Mutational analysis of a minibinder against FliW

The target was the flagellar assembly factor FliW from an unclassified Clostridium, or possibly one domain of it. Its site consisted mostly of loops, together with a few largely nonpolar strand residues and a helical histidine. All structures and outcomes below came from computational prediction rather than measurement, and real binding may differ.

Target sequence: MKFKTEINGVIDFDEKDVIVFKHGLPGFENLNKFVLMELDEYSPFKILHSIEDKNVGMVTISPFHVMGDYEIDLSNNVIEELNIDNAEDVLVLSTVTLNNQVSKFTTNLRAPIIVNLKNNLGYQIILDEEKYSIKHSLNKE

Starting binder sequence: RSAFEAFMEMAAALGLTLEEALELLEAIYEEMERRMEGASEEARERFRRLYERFKRFFEMLLRFARR

Predicted starting complex, target first:
Amino acid sequence: MKFKTEINGVIDFDEKDVIVFKHGLPGFENLNKFVLMELDEYSPFKILHSIEDKNVGMVTISPFHVMGDYEIDLSNNVIEELNIDNAEDVLVLSTVTLNNQVSKFTTNLRAPIIVNLKNNLGYQIILDEEKYSIKHSLNKE
Amino acid sequence: RSAFEAFMEMAAALGLTLEEALELLEAIYEEMERRMEGASEEARERFRRLYERFKRFFEMLLRFARR
């Protein structure tokens, strides 16, 4: 299947790889279907792109890659909503906010996106903990 | 730690923009290509593919940043 994006060219994807957000994402509540683009196997960045709106895509990174002691507790509601059986099947993504200056890239560690890789159901959660920043720097100081 | 991460850290430490990072990447590639004239064709091809991956990634980031 093919989907033409505004800035990332044509996405060639299989129906089985479509990630479904039943309630959409915050800010994009009418968009339910996304694909995860891996541009390079050595890059920590991935693109989560809508297949319903050519203008909606976001850069993501694993929060565990950015913060080694990163932890999340999934509520029973989220576990049931996503039909999560095993922690091994869970992919966690954190959105990246880009800047013209590389030193100013940040990631939102407070609002991770959760994907069950067994069924490709996704859900964005918001953590209550004050220790996770919405503008965590990607660069070491 | 990957080559992508090392380059990103260097670009950040140098205070580069995404455009400047792309220019630096190209300059590094051109210099290394000259230094690899005696290397095997396989080694040169692997290095070229790595450069093309970095370039494509940074061009994508630049397009997102300009939105």

The binder had 67 residues in three helices. Helix 1 reached from target Y42 to target V102, the start of helix 2 met the loop around target N100, and helix 3 covered a hydrophobic patch including target F45, I47, V59 and L98. Each variant was made from, and compared with, the reference, meaning the best design up to that point. Residues not labelled as the target's belong to the binder.

(1) The binder bearing E9Q/F54Q was predicted to outperform the starting design and became the reference. In helix 1, E9 had grazed target K140, whereas Q9 had no lasting contact. In helix 3, F54 had lacked a steady partner, and Q54 lightly touched target E41 and Y42. Nearby, S2 gained a hydrogen bond to the backbone of target S43. An amide may suit this polar edge better than a phenyl ring, but neither mutation was tested alone.

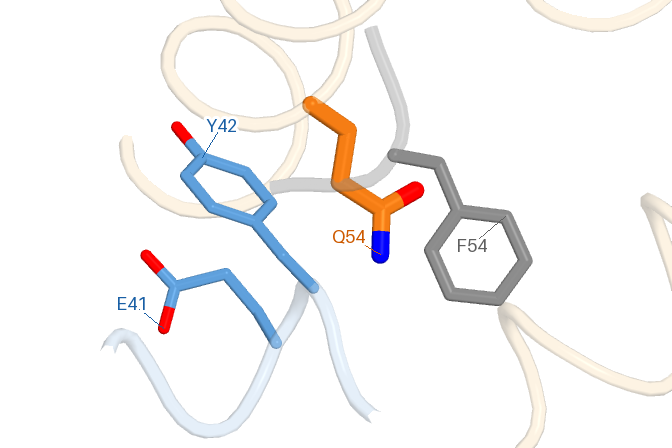
F54Q near target E41 and Y42, with the old side chain in gray, the new one in orange and target residues in blue. In every panel, a dashed line is a polar contact in that particular model; the description keeps to bonds found in a majority of the models.

(2) With L18F/F57Y in place, the binder fell far below the reference in predicted binding. L18, at the start of helix 2, had rested against target V102 and F105 and formed a backbone hydrogen bond with target N100. F57, in helix 3, had lain against target Y42, F45 and I47. The variant could not be placed reliably, so either the added bulk or the new hydroxyl may have disturbed a hydrophobic fit.

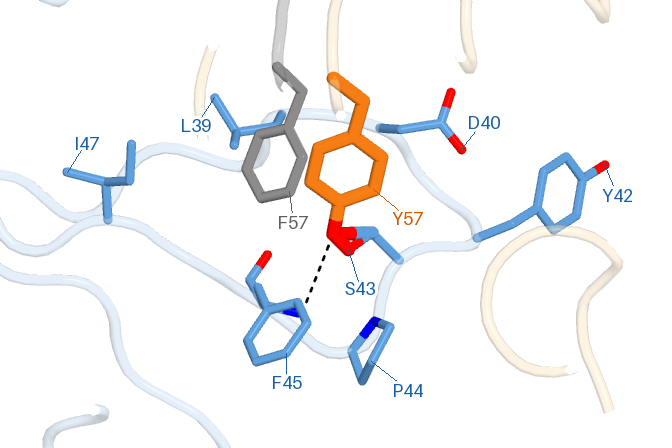
F57Y among target residues including Y42, F45 and I47.

(3) For A12K, the computed verdict on binding was strongly unfavorable. The methyl group of A12, in helix 1, had nestled against target V102, S103 and N139, and no dependable binding geometry emerged with lysine. A long, charged side chain probably could not fit where the two proteins approached so closely.

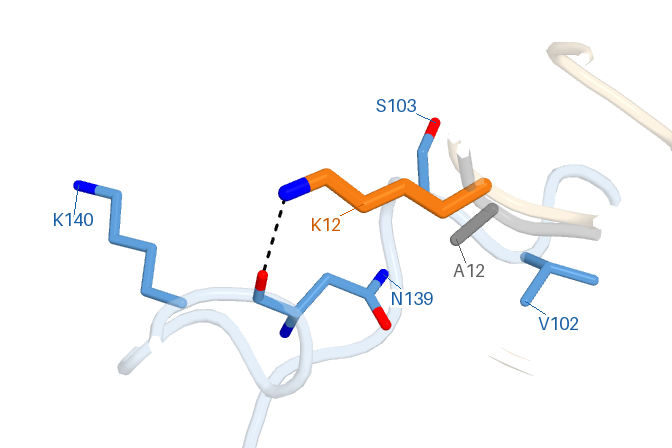
A12K beside target V102, S103, N139 and K140.

(4) The binder was changed by L18F alone, and a large impairment of predicted binding followed. Its position on the target was again uncertain, so this mutation was damaging even without F57Y. Since phenylalanine is also hydrophobic, the space beside target V102 and F105 appeared to select for leucine's size and shape.

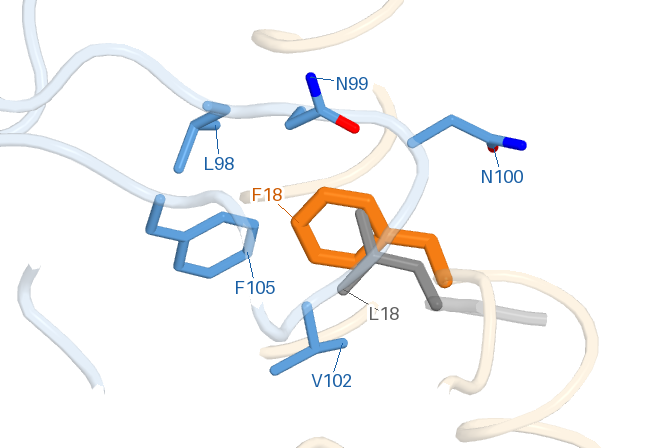
L18F beside target N100, V102 and F105.

(5) F4L/L18R seemed to diminish predicted affinity sharply, and no reliable complex was obtained. F4, in helix 1, had contacted the aromatic target residues Y42 and F45. Leucine removed its ring, while arginine at position 18 brought length and charge to a nonpolar contact. The sensitivity of L18 made arginine a plausible cause, although the two effects were not separated.

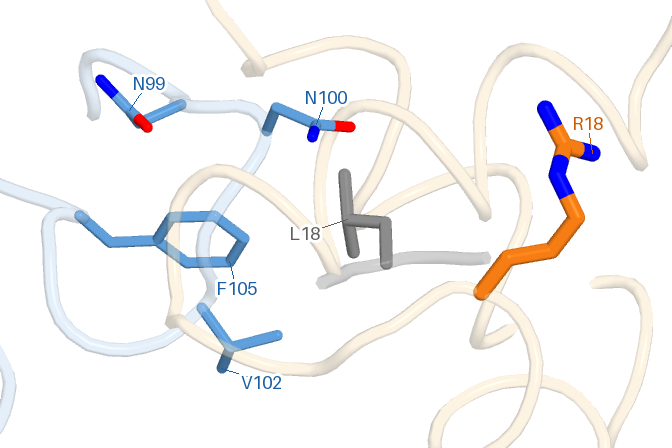
L18R, overlaid on the reference pose, with target N99, N100, V102 and F105.

(6) Once E37A was made, binding was expected to be better, and the mutation was carried forward. Neither side chain at this loop position made steady contact with the target. Elsewhere, Q54 settled against target E41 and hydrogen-bonded to its backbone, and R53 reached target L39. The contacts did not explain how a mutation away from the interface produced the gain.

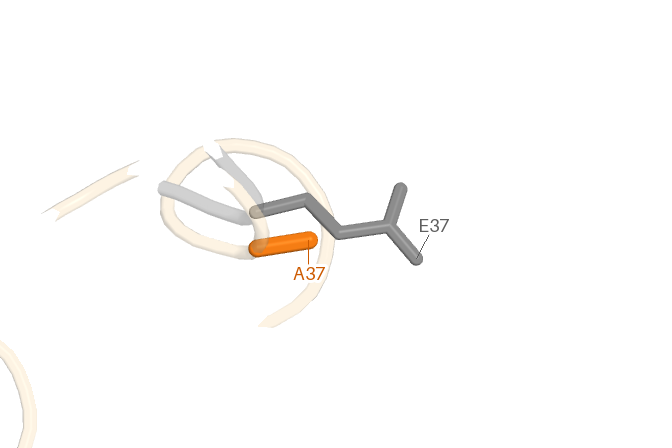
E37A in a binder loop, with no target residue close enough to be drawn.

(7) The binder bearing S2L/F4M was predicted to underperform the reference. S2, in the N-terminal loop, had hydrogen-bonded to the backbone of target S43, but L2 found no stable partner. M4 touched target S43 instead of the rings of target Y42 and F45. Losing either the polar bond or the aromatic packing could have caused the decline.

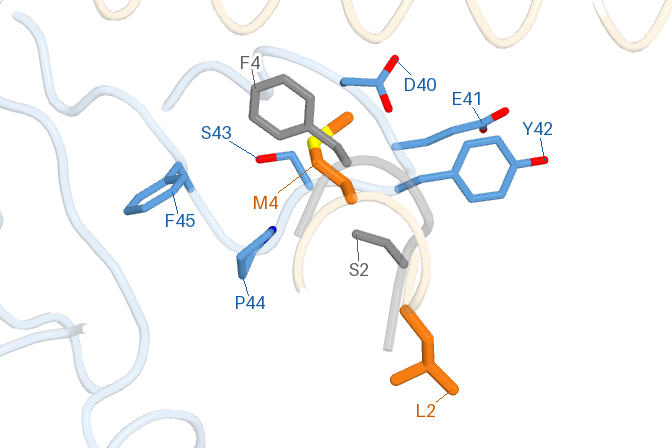
S2L/F4M alongside target residues D40 to F45.

(8) With F64Q in place, modelled binding fell short of the reference. F64, late in helix 3, had covered target I7, G57 and L98, and Q64 still reached target I7 and L98, along with target V59. Contact therefore persisted, but a polar amide was probably a poor substitute for a ring among these aliphatic side chains.

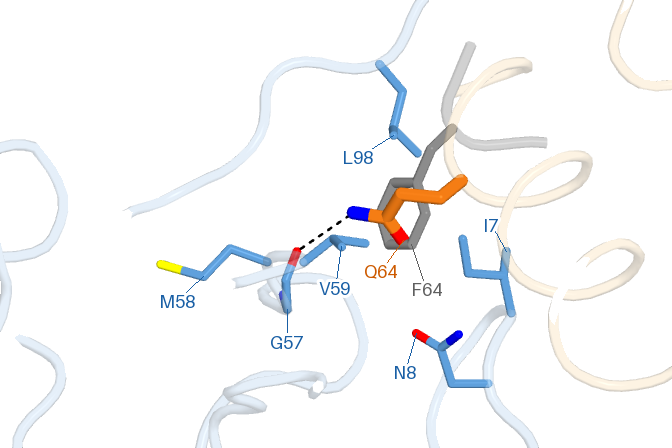
F64Q facing target I7, G57, V59 and L98.

(9) For L50T/R53L, the predicted effect on binding was favorable, and this variant became the reference. Both helix 3 positions kept their neighbors: T50 lay against target E41, and L53 against target L39 and E41. The salt bridge from R53 to target E41 disappeared and was evidently dispensable. Leucine may have been a better match for target L39, though the gain could not be assigned to either mutation.

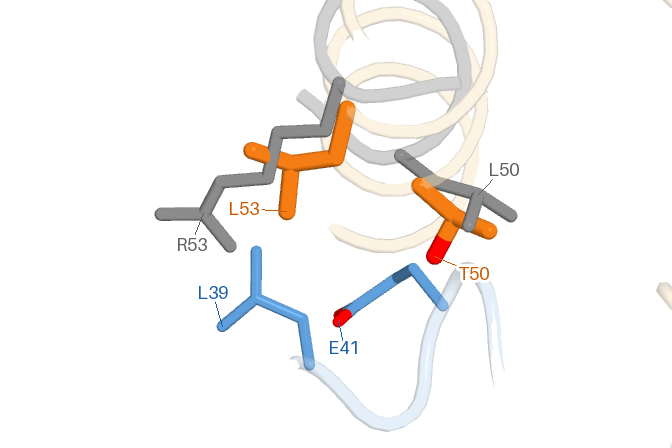
L50T/R53L next to target L39 and E41.

(10) Changing the binder by M60Y had essentially no net effect on computed binding, and methionine was retained. M60, in helix 3, had contacted target N8 and I47, and tyrosine extended this to target I7 and V59. The wider contact brought no clear benefit, perhaps because accommodating a rigid ring and its hydroxyl carried an offsetting cost.

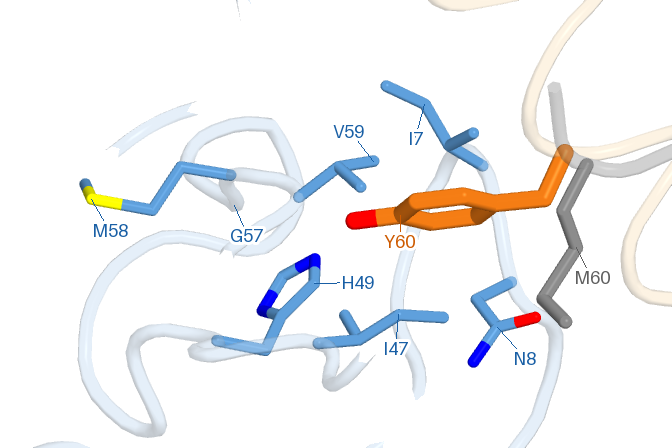
M60Y among target I7, N8, I47 and V59.

(11) F4W/A21S appeared to reduce modelled affinity greatly. W4 kept target F45 but exchanged target Y42 for target S43 and P44. The S2 hydrogen bond was lost, as was the packing of T50 and L53 against target E41. Position 21, in helix 2, only brushed target V102 with either side chain. The bulky indole may have shifted the binder along the loop, although a cost from serine was not excluded.

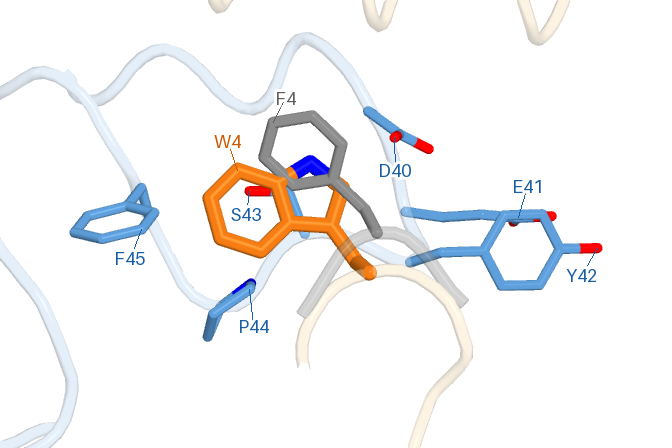
F4W alongside target residues D40 to F45.

(12) When R63A/F64Q was introduced, binding was predicted to be far poorer. A63, in helix 3, still touched target I7 but lacked the hydrogen bond that R63 had made to its backbone. Q64 formed a new one to the backbone of target G57, which did not compensate. The drop exceeded that of F64Q alone, suggesting an added cost from R63A, although the references differed.

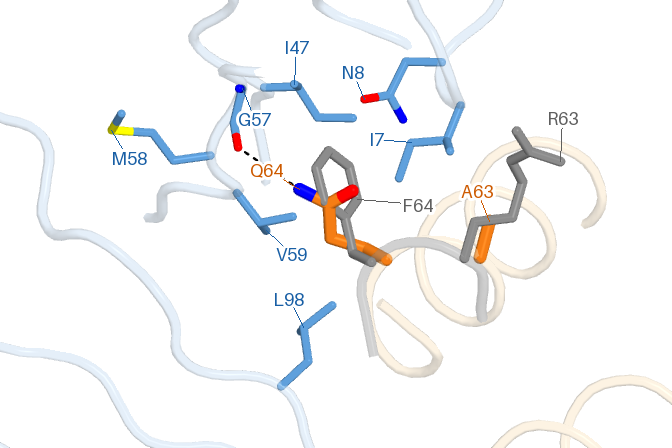
R63A/F64Q near target I7, G57, V59 and L98.

(13) The binder carrying S2V/A12G underperformed the reference in the prediction. V2 lost the hydrogen bond to target S43, as L2 had, and G12 only skimmed target V102, S103 and N139. Glycine removes alanine's packing methyl group and tends to destabilize helices, so both mutations were plausible contributors.

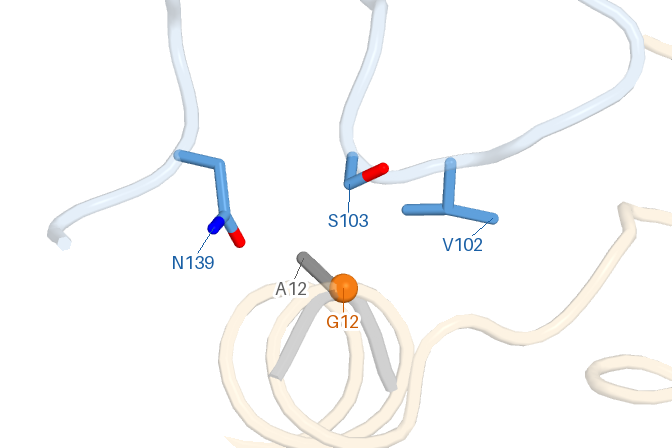
A12G beside target V102, S103 and N139.

(14) With L61M/A65V in place, the binder surpassed the reference in predicted binding and replaced it. In helix 3, M61 kept leucine's contact with target L98 and added target F105. A65 had scarcely reached target L98 and N99, whereas V65 packed against both and against target N100. The longer methionine and bulkier valine probably filled spare room along this loop, though their separate contributions were unknown.

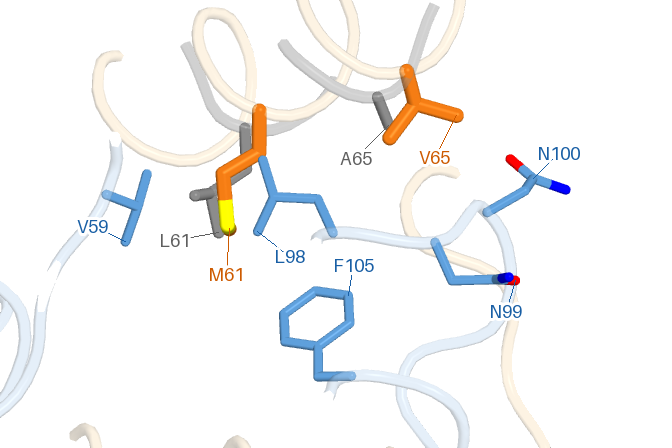
L61M/A65V near target L98, N99, N100 and F105.

(15) For M8I/R63Y, the computed binding verdict was about neutral, and neither mutation was kept. In helix 1, I8 gave up methionine's contact with target F105 and only grazed target F45 and V102. Y63 stayed against target I7 and added target E6. A loss and a gain may have cancelled, or both changes may have mattered little.

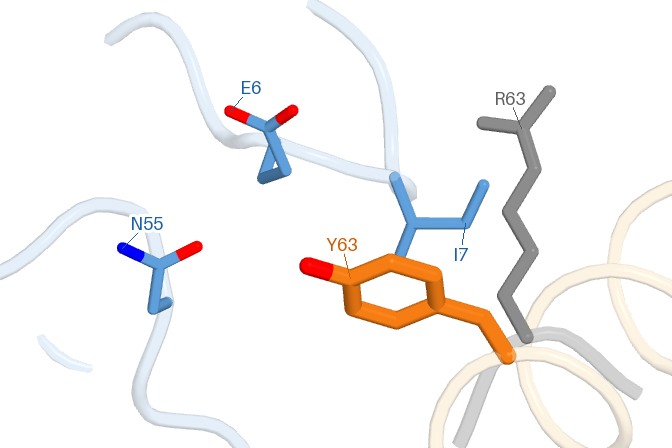
R63Y near target E6, I7 and N55.

(16) The binder was altered by L18G/Q54F, and predicted binding was severely impaired, with no trustworthy placement on the target. Glycine removed the side chain that had fitted against target N100, V102 and F105. Phenylalanine replaced the amide that had hydrogen-bonded to the backbone of target E41. Either loss could have contributed.

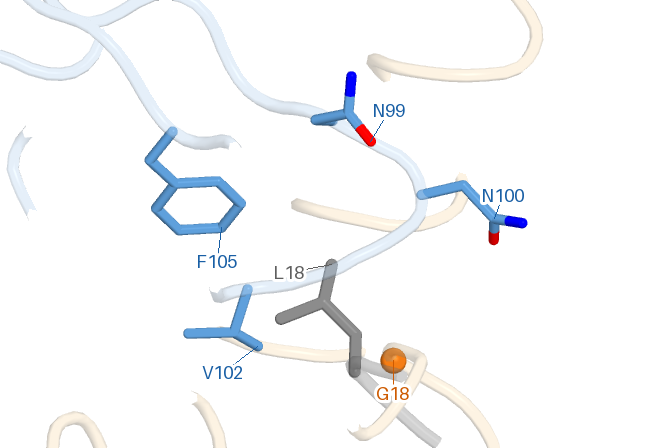
L18G beside target N99, N100, V102 and F105.

(17) A11Y/L18E seemed to weaken predicted affinity drastically, leaving the bound arrangement unresolved. A11, in helix 1, had sat against target V102, where tyrosine may have been too large. Glutamate at position 18 would have placed a charge beside nonpolar target V102 and F105, a likely mismatch that was not tested on its own.

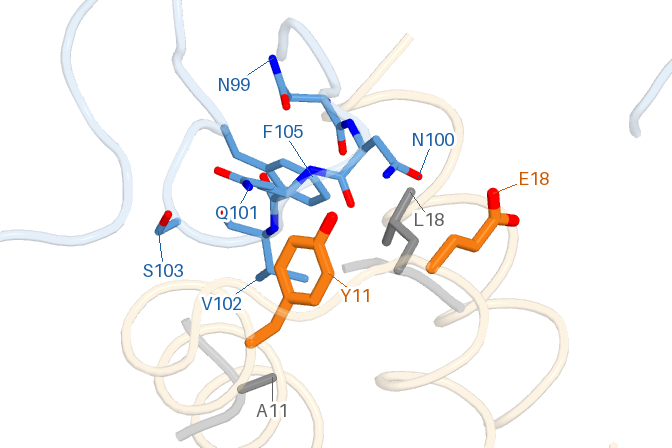
A11Y/L18E, overlaid on the reference pose, with target residues N99 to S103 and F105.

(18) After F4I/F64A was made, binding was expected to be poorer. I4 touched target D40 in place of target Y42 and F45, while A64 lost target G57 and hardly reached target I7 and L98. F57 gained contacts with target L39 and V59, but these apparently did not make up for the removal of the two rings.

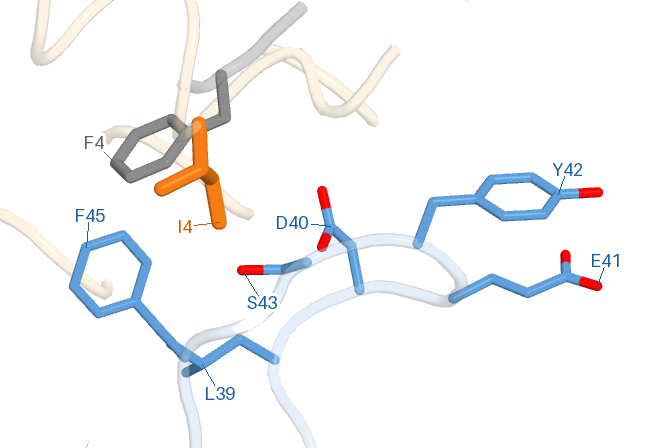
F4I near target D40, Y42 and F45.

The best design overall was variant 14, which carried E9Q/E37A/L50T/R53L/F54Q/L61M/A65V. It was predicted to bind far better than the starting design, and its interface was modelled with confidence.

Final binder sequence: RSAFEAFMQMAAALGLTLEEALELLEAIYEEMERRMAGASEEARERFRRTYELQKRFFEMMLRFVRR

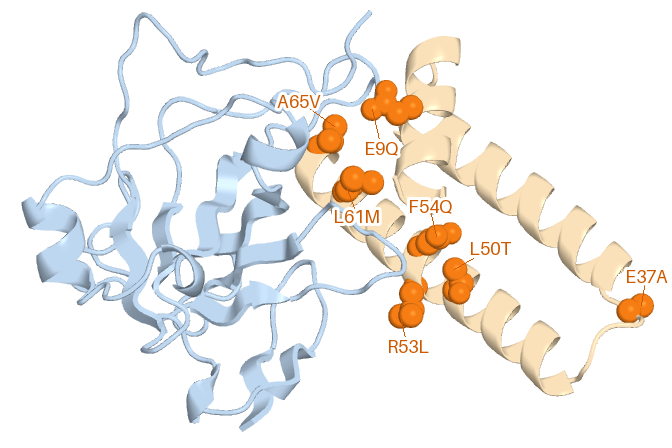
The final complex, with the target in pale blue, the binder in pale orange and side chains that differ from the start as orange spheres.

The predictions favored a closely fitted, mostly hydrophobic interface with polar contacts at its edge. Around target N100, V102 and F105, they favored leucine at position 18 and alanine at position 12, and probably at 11, with backbone hydrogen bonds from L16 and L18 holding the loop. Every variant that replaced L18, whether with an aromatic residue, a charged one or glycine, fared far worse, although only phenylalanine was tested alone. Lysine at position 12 was similarly disfavored.

Along helix 3, the preferred design placed F57 against target Y42, F45 and I47, F64 against target I7 and L98, and the nonpolar pair M61 and V65 around target L98. Position 60 accepted methionine or tyrosine, whereas glutamine at 64 was disfavored, especially alongside alanine at 63. On the loop from target L39 to F45, the predictions supported S2 and Q54 as hydrogen-bond partners for the target backbone, T50 with L53 beside target E41, and phenylalanine rather than an aliphatic residue or tryptophan at position 4. These last preferences rested on paired mutations and were correspondingly less certain.